Designing a minibinder against a bacterial nucleotidyl transferase domain

A surface that mixes oily and charged groups poses a double problem: a binder has to shield the hydrocarbon from water while replacing the hydrogen bonds of any polar group it buries. Our target, a bacterial polymerase nucleotidyl transferase domain-containing protein, presents such a surface, spread across helices, a strand and several loops.

The target sequence is: MATISEVVRKCKAALEIYYGSQFKGLILYGSVARNQADSMSDIDLLVLLSKPFDYFSELRQVIDVLYPIQLESEQLISAKPVPPDEFESGSIQLYRNAKREGILV

The starting design, a helical minibinder of 87 residues, is: MSEVARLIRRLITSNDEEEVIDAMEELYEKVADNEELFEEFFEVIANLSDEEVERLKRVARAMKKYIGVSYPVGKKAVYIVAAASER

A model of the two together, with the target as the first chain:
């Protein structure tokens, strides 16, 4: 049985392999990062990817890259791409919450 | 109401697992080759109330058991939580 830490580590590795230098980091956020997870909690991830990319096209790609890991995970994995500059600017509440409470993996 | 919105509403309101599975399969088929409907799927979820989003997340988690069994159902469950996590 894979632990949450083990699942997240596999996600980071898979993203590093697929994206190479475009990959700039992985942020774990949400209830798992707040140490408030239960058996129903999702694993929430922001995938820091340098521009350019189209959000919805890249979202599909990120989910596809992580799907083999999703098969092994007891929790649903929510992973979304975001440019590092938009994450750092805190342009939306999600990014501000993740900056406050998130864990750089 | 758009067809995507109708299907999402069915996911939120149905108490019948078979109806939920059918709706998730239909959503997958409609958006698989249609980028505009894929974006609409995200837009519809973004406009739901907090209570509706939480209900939809519970539905997606209940369907997790199908991830290795049904690609249409499994992928839709993953997309639902991705769209809902923007809150």
């Amino acid at each position: 049985m894979a632990t949450i830490s083990e699942v997240v580590r596999k996600c980071k590795a898979a993203l590093e392999i697929y994206y190479g230098s475009q990959f700039k980091g992985l942020i774990l956020y949400g209830s798992v990062a707040r140490n408030q997870a239960d058996s129903m909690s999702d694993i929430d991830l922001l995938v820091l990817l340098s521009k350019p990319f189209d959000y919805f096209s890249e979202l599909r790609q990120v989910i596809d890259v992580l799907y083999p890991i999703q098969l092994e995970s007891e929790q649903l994995i929510s992973a979304k791409p975001v440019p590092p500059d938009e994450f750092e600017s805190g342009s939306i509440q999600l990014y501000r919450n993740a900056k406050r409470e998130g864990i750089l993996v | 109401m758009s067809e995507v919105a109708r299907l999402i509403r069915r996911l939120i309101t149905s108490n019948d697992e078979e109806e939920v599975i059918d709706a998730m399969e239909e959503l997958y088929e409609k958006v698989a080759d249609n980028e505009e409907l894929f974006e609409e799927f995200f837009e519809v979820i973004a406009n739901l109330s907090d209570e509706e989003v939480e209900r939809l997340k519970r539905v997606a988690r209940a369907m997790k058991k199908y991830i290795g069994v049904s690609y249409p159902v499994g992928k839709k469950a993953v997309y639902i939580v991705a769209a809902a996590s923007e809150r």

All structures and binding effects described here are predicted by computation, and none is measured. Each variant is compared with its parent, the best design up to that point.

We begin with Lys75Phe, in binder helix 5. The lysine lies against target Ile63 and Tyr67 and forms a salt bridge with target Asp64. Bearing this substitution, the binder is predicted to bind less strongly, so the parent stays. Phenylalanine keeps only the Ile63 contact. Lysine probably fits because it offers both a hydrocarbon stem for packing and a charged tip for the acid.

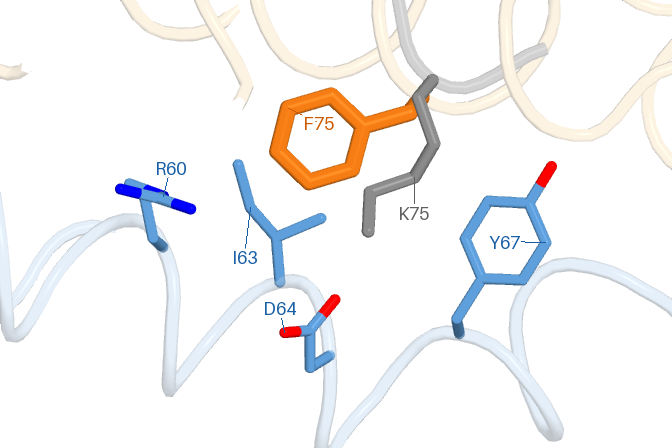
Lys75Phe beside target Ile63, Asp64 and Tyr67, with the old side chain gray, the new one orange and target residues blue. Only one of the repeated predictions is pictured each time, with dashes for its possible hydrogen bonds; the description keeps to bonds found in a majority of the models.

Phe42Tyr adds a hydroxyl to a ring in binder helix 3 that rests on target Phe56 and Leu59. The modelled interaction loses strength against the parent. Tyrosine keeps those contacts and also packs against and hydrogen-bonds to target Tyr55, while binder Ser85 gains a backbone hydrogen bond to target Lys80. These gains do not explain the loss, though stripping water from a hydroxyl can be costly.

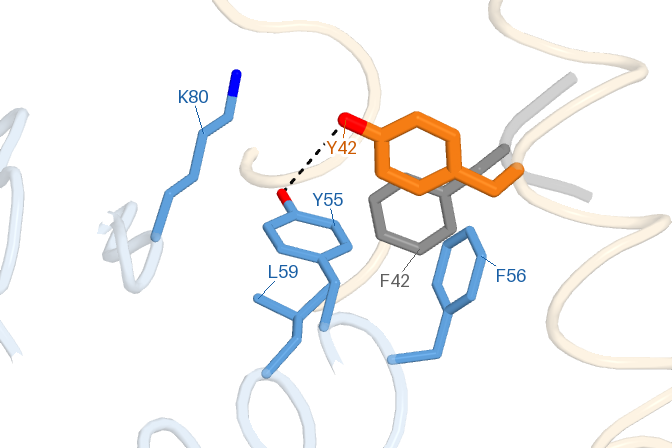
Phe42Tyr with target Tyr55, Phe56, Leu59 and Lys80.

Ile67Glu changes a binder loop residue that touches target Tyr67, Gln70 and Leu71. With this change, the binder is expected to grip the target worse. Glutamate retains only Leu71, and binder Glu86 no longer packs against target Lys80. A carboxylate is probably a poor cover for this largely nonpolar patch.

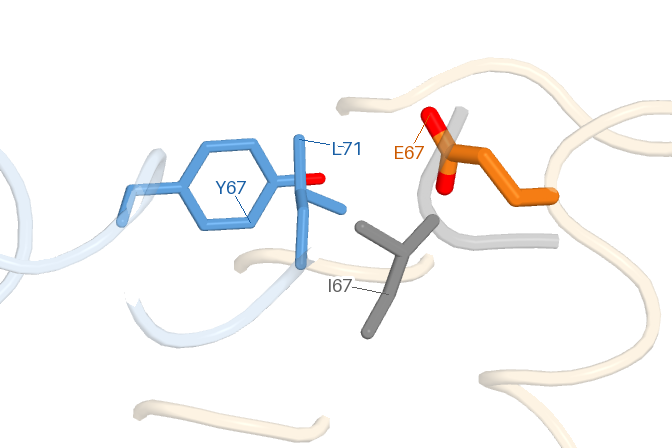
Ile67Glu near target Tyr67 and Leu71, with the old binder laid onto the new pose.

Ser85Lys replaces a serine in binder helix 5 that hydrogen-bonds to target Tyr29, Ser78 and Lys80. Bearing the lysine, the binder is predicted to bind far less strongly. No reliable arrangement of the complex emerges, so new contacts cannot be assigned. A long, positive side chain may be both crowded here and repelled by target Lys80.

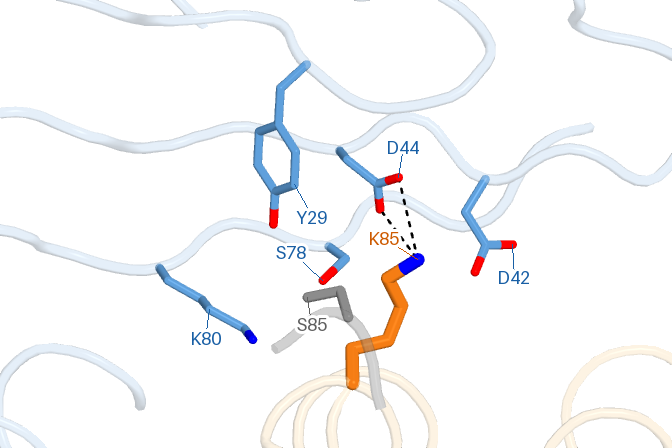
Ser85Lys among target Tyr29, Asp42, Ser78 and Lys80.

Val31Leu enlarges a residue in binder helix 2 whose backbone hydrogen-bonds to target Arg60. The computed interaction loses a great deal of strength against the parent, and the binder's placement becomes uncertain. Leucine offers the same backbone groups, so the contact does not explain this. The binder's own packing may be disturbed.

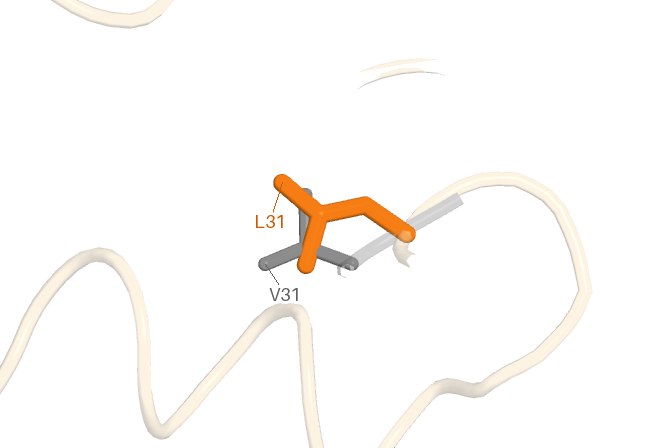
Val31Leu, with no target residue close enough to be drawn.

Gly74Phe puts a ring on binder helix 5, where glycine only grazes target Tyr67. With it, the binder is predicted to grip far worse and has no well-defined position on the target. Glycine may be what lets this helix approach its neighbours closely.

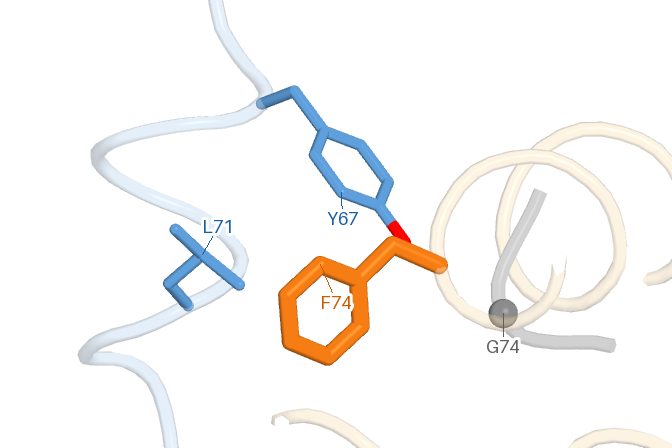
Gly74Phe laid onto the earlier design's pose, beside target Tyr67 and Leu71.

Arg61Tyr lies in binder helix 4. The arginine leans on target Met40, hydrogen-bonds to its backbone and forms a salt bridge with target Asp42. Bearing tyrosine, the binder binds with about unchanged predicted strength, and the parent is kept. The new side chain contacts target Met40, Gln75 and Leu76, and hydrogen-bonds to Asp42 and the backbones of Ser41 and Leu76. These interactions seem to offset the missing salt bridge.

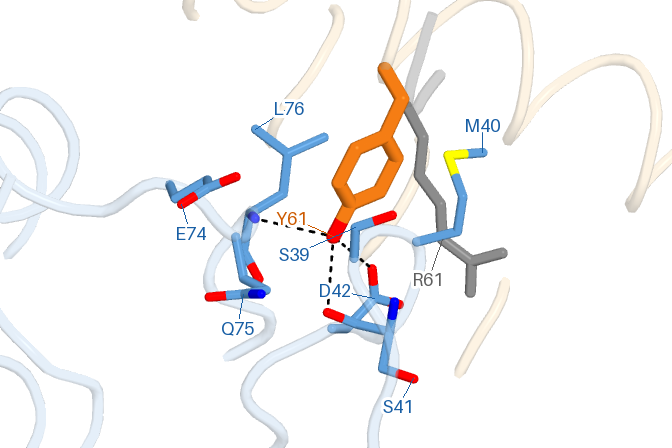
Arg61Tyr with target Met40, Ser41, Asp42, Gln75 and Leu76.

Val81His alters a residue of binder helix 5 nestled against target Asp42, Leu76 and Ser78. The modelled interaction is much weaker than the parent's. Histidine keeps Leu76 and hydrogen-bonds to Asp42, but binder Phe38 loses target Leu59, and binder Ser85 loses its bond to target Ser78. The larger, polar ring may push the surfaces out of register.

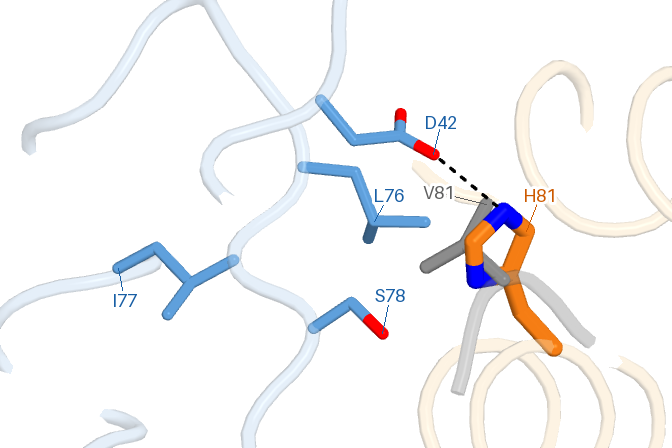
Val81His beside target Asp42, Leu76, Ile77 and Ser78.

Arg61Asn shortens the binder side chain that reaches target Met40 and Asp42. With asparagine, the binder is expected to grip far worse, and no trustworthy complex is obtained. Since neutral tyrosine is tolerated here, insufficient reach or packing surface is a likelier cause than lost charge alone.

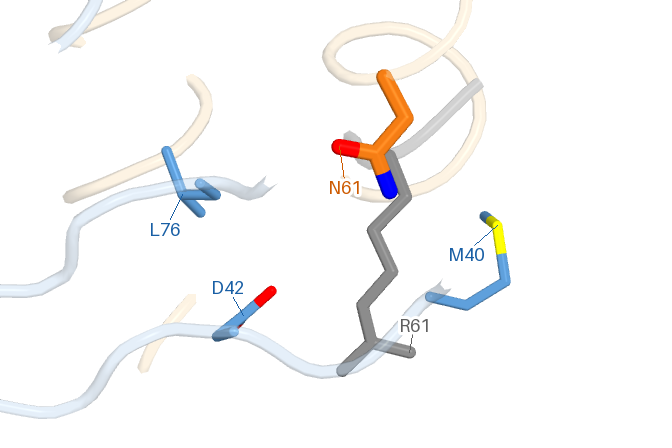
Arg61Asn with target Met40, Asp42 and Leu76.

Ala32Gly removes a methyl group from a binder loop residue that just brushes target Arg60. Bearing this substitution, the binder is predicted to bind more strongly, and the variant becomes the parent. Glycine itself still makes little contact. Binder Val81 gains a backbone hydrogen bond to target Ser78, while binder Val31 loses its bond to Arg60. Glycine's wider range of backbone angles may let the binder settle differently.

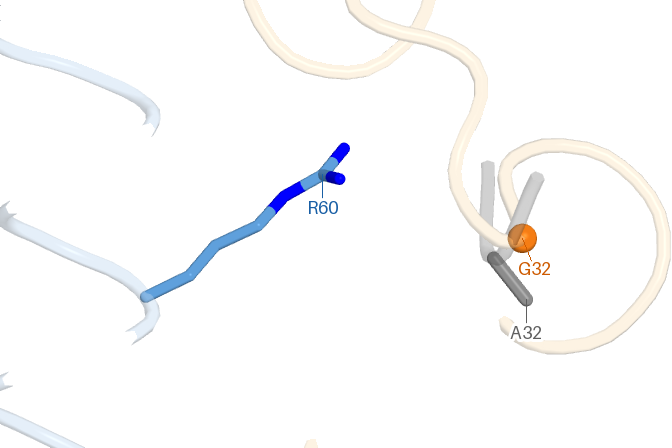
Ala32Gly next to target Arg60.

Phe38Asp, made on the Gly32 parent, replaces a ring in binder helix 3 that covers target Phe56, Leu59 and Arg60. The computed interaction loses much of its strength, leaving no dependable binding geometry. Although aspartate could in principle pair with the arginine, it presumably cannot replace a broad nonpolar face.

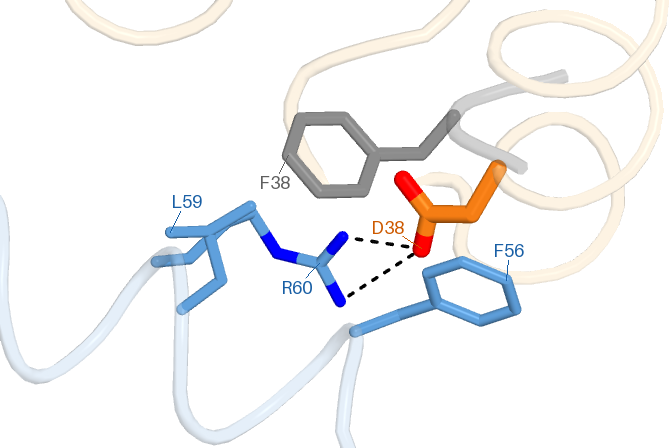
Phe38Asp facing target Phe56, Leu59 and Arg60.

Lys64His falls in binder helix 4, where lysine runs along target Glu74, Gln75 and Leu76 and hydrogen-bonds to the Glu74 backbone. With histidine, the predicted grip is far worse, and the binder cannot be placed with confidence. A shorter, mostly neutral side chain probably cannot follow this target loop as lysine does.

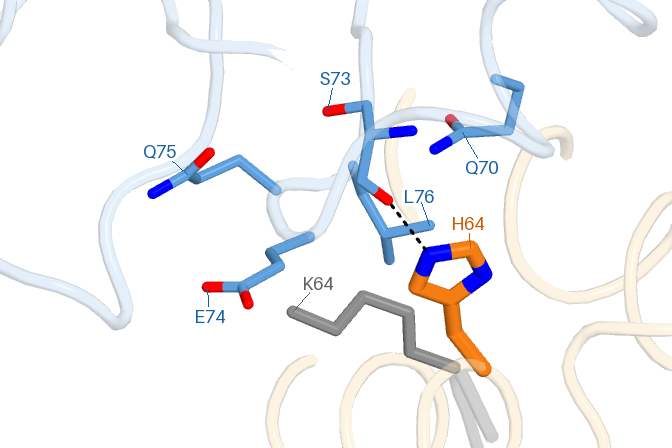
Lys64His along target Ser73, Glu74, Gln75 and Leu76.

Ser85Lys now recurs on the Gly32 parent, in which the binder's serine hydrogen-bonds to target Ser78. Bearing lysine, the binder is again predicted to bind far less strongly, with no convincing bound arrangement. The same outcome on both parents suggests a local limit on size or charge.

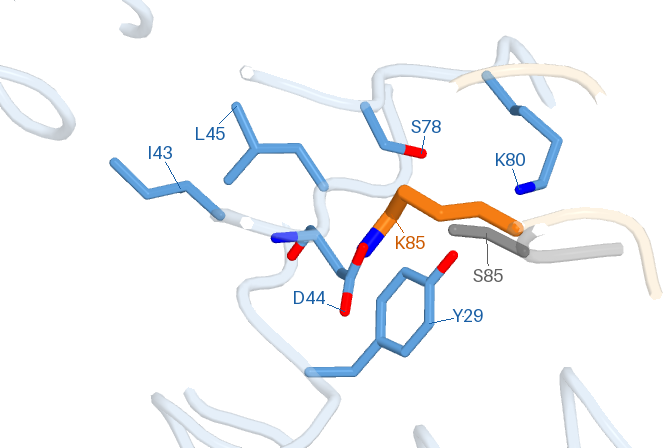
Ser85Lys laid onto the earlier design's pose, near target Tyr29, Asp44, Ser78 and Lys80.

Ala82Val enlarges a residue in binder helix 5 whose backbone hydrogen-bonds to target Lys80. The modelled interaction gains greatly in strength, and Ala32Gly + Ala82Val becomes the parent. Valine presses against target Leu59 and Ser78, while the bond to Lys80 disappears, as does the backbone bond from binder Val81 to target Ser78. The added methyl groups probably fill a gap, which appears to outweigh the lost bonds.

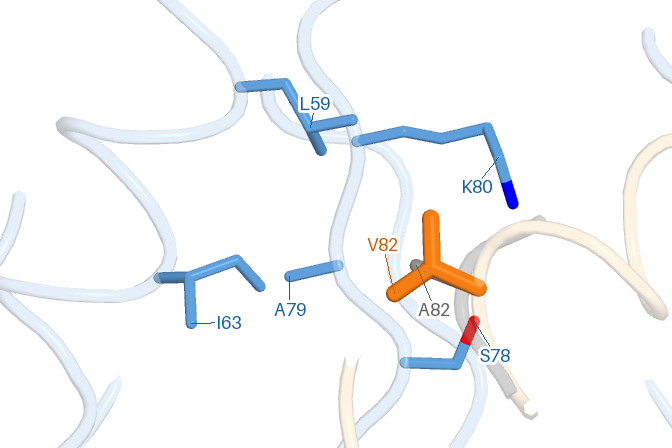
Ala82Val among target Leu59, Ile63, Ser78 and Lys80.

Phe42Arg returns to the binder ring lying on target Phe56 and Leu59. With arginine, the binder is expected to grip far worse. The side chain leaves both for target Tyr55, and other contacts shift: binder Tyr28 picks up target Arg60, binder Phe38 trades Arg60 for Tyr55, binder Glu39 leaves Phe56, and binder Arg61 loses its bond to the target Met40 backbone. Taken with Phe42Tyr, this suggests that the position prefers a wholly nonpolar side chain.

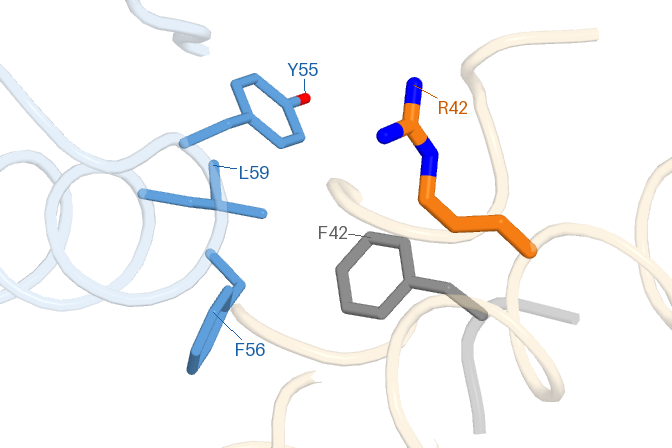
Phe42Arg with target Tyr55, Phe56 and Leu59.

Arg61His again changes the binder arginine that contacts target Met40 and pairs with target Asp42. Bearing histidine, the binder is predicted to bind more strongly, and the change is carried forward. Histidine preserves the packing and backbone bond at Met40, hydrogen-bonds to Asp42 and adds target Leu76, although binder Lys64 stops packing against target Glu74 and Gln75. Like tyrosine, it offers a hydrogen-bonding ring, which asparagine lacks. Its more compact ring may fit best, but the contacts do not establish why.

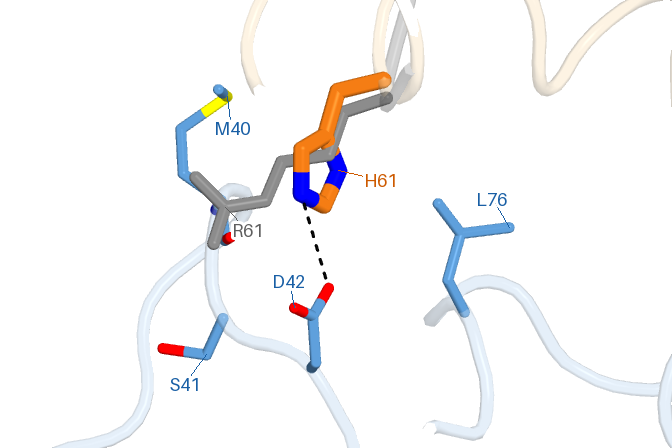
Arg61His beside target Met40, Ser41, Asp42 and Leu76.

Glu86Ser shortens a residue in binder helix 5 that hydrogen-bonds to target Tyr55 and rests against target Lys80. The computed interaction roughly keeps the strength of the parent, which is retained. Serine still touches Lys80 but gives up the Tyr55 bond, suggesting that this bond adds little overall.

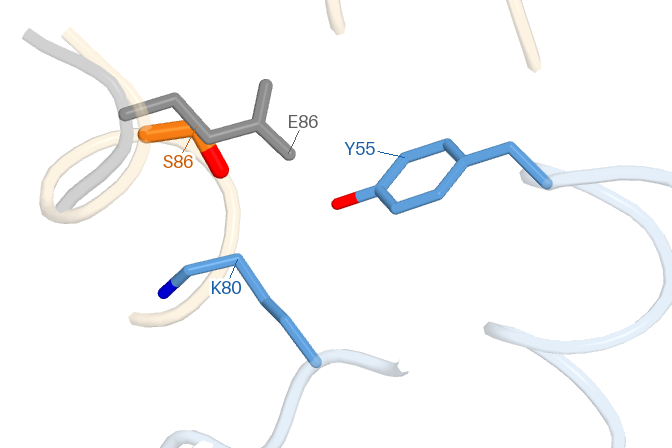
Glu86Ser with target Tyr55 and Lys80.

The best design overall is Ala32Gly + Arg61His + Ala82Val. It is predicted to bind far more strongly than the starting design, and its interface is modelled with confidence.

Its sequence is: MSEVARLIRRLITSNDEEEVIDAMEELYEKVGDNEELFEEFFEVIANLSDEEVERLKRVAHAMKKYIGVSYPVGKKAVYIVVAASER

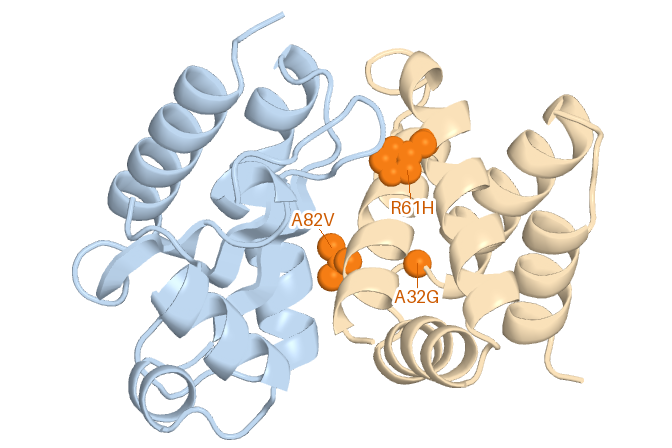
The whole final complex, with the target pale blue, the binder pale orange and side chains that differ from the start as orange spheres.

What does this target want from a binder? Over target Phe56 and Leu59, the predictions favor nonpolar cover from binder Phe38 and Phe42, with binder Val82 also reaching Leu59. Farther along that target helix, they favor binder Lys75 paired with target Asp64, and hydrophobic binder Ile67 against target Gln70 and Leu71. At the target loops, they favor side chains that both pack and hydrogen-bond: binder His61 at target Met40 and Asp42, and binder Lys64 at target Glu74 and Leu76.

Elsewhere on the binder, the predictions favor compact residues, namely Val31, Gly32, Gly74, Val81 and a Ser85 that hydrogen-bonds to the target strand, while position 86 accepts either glutamate or serine. They argue against polar or charged replacements at binder positions 38, 42 and 67, against trading the lysines at 64 and 75 for rings, against asparagine at 61, and against added bulk at 31, 74, 81 and 85.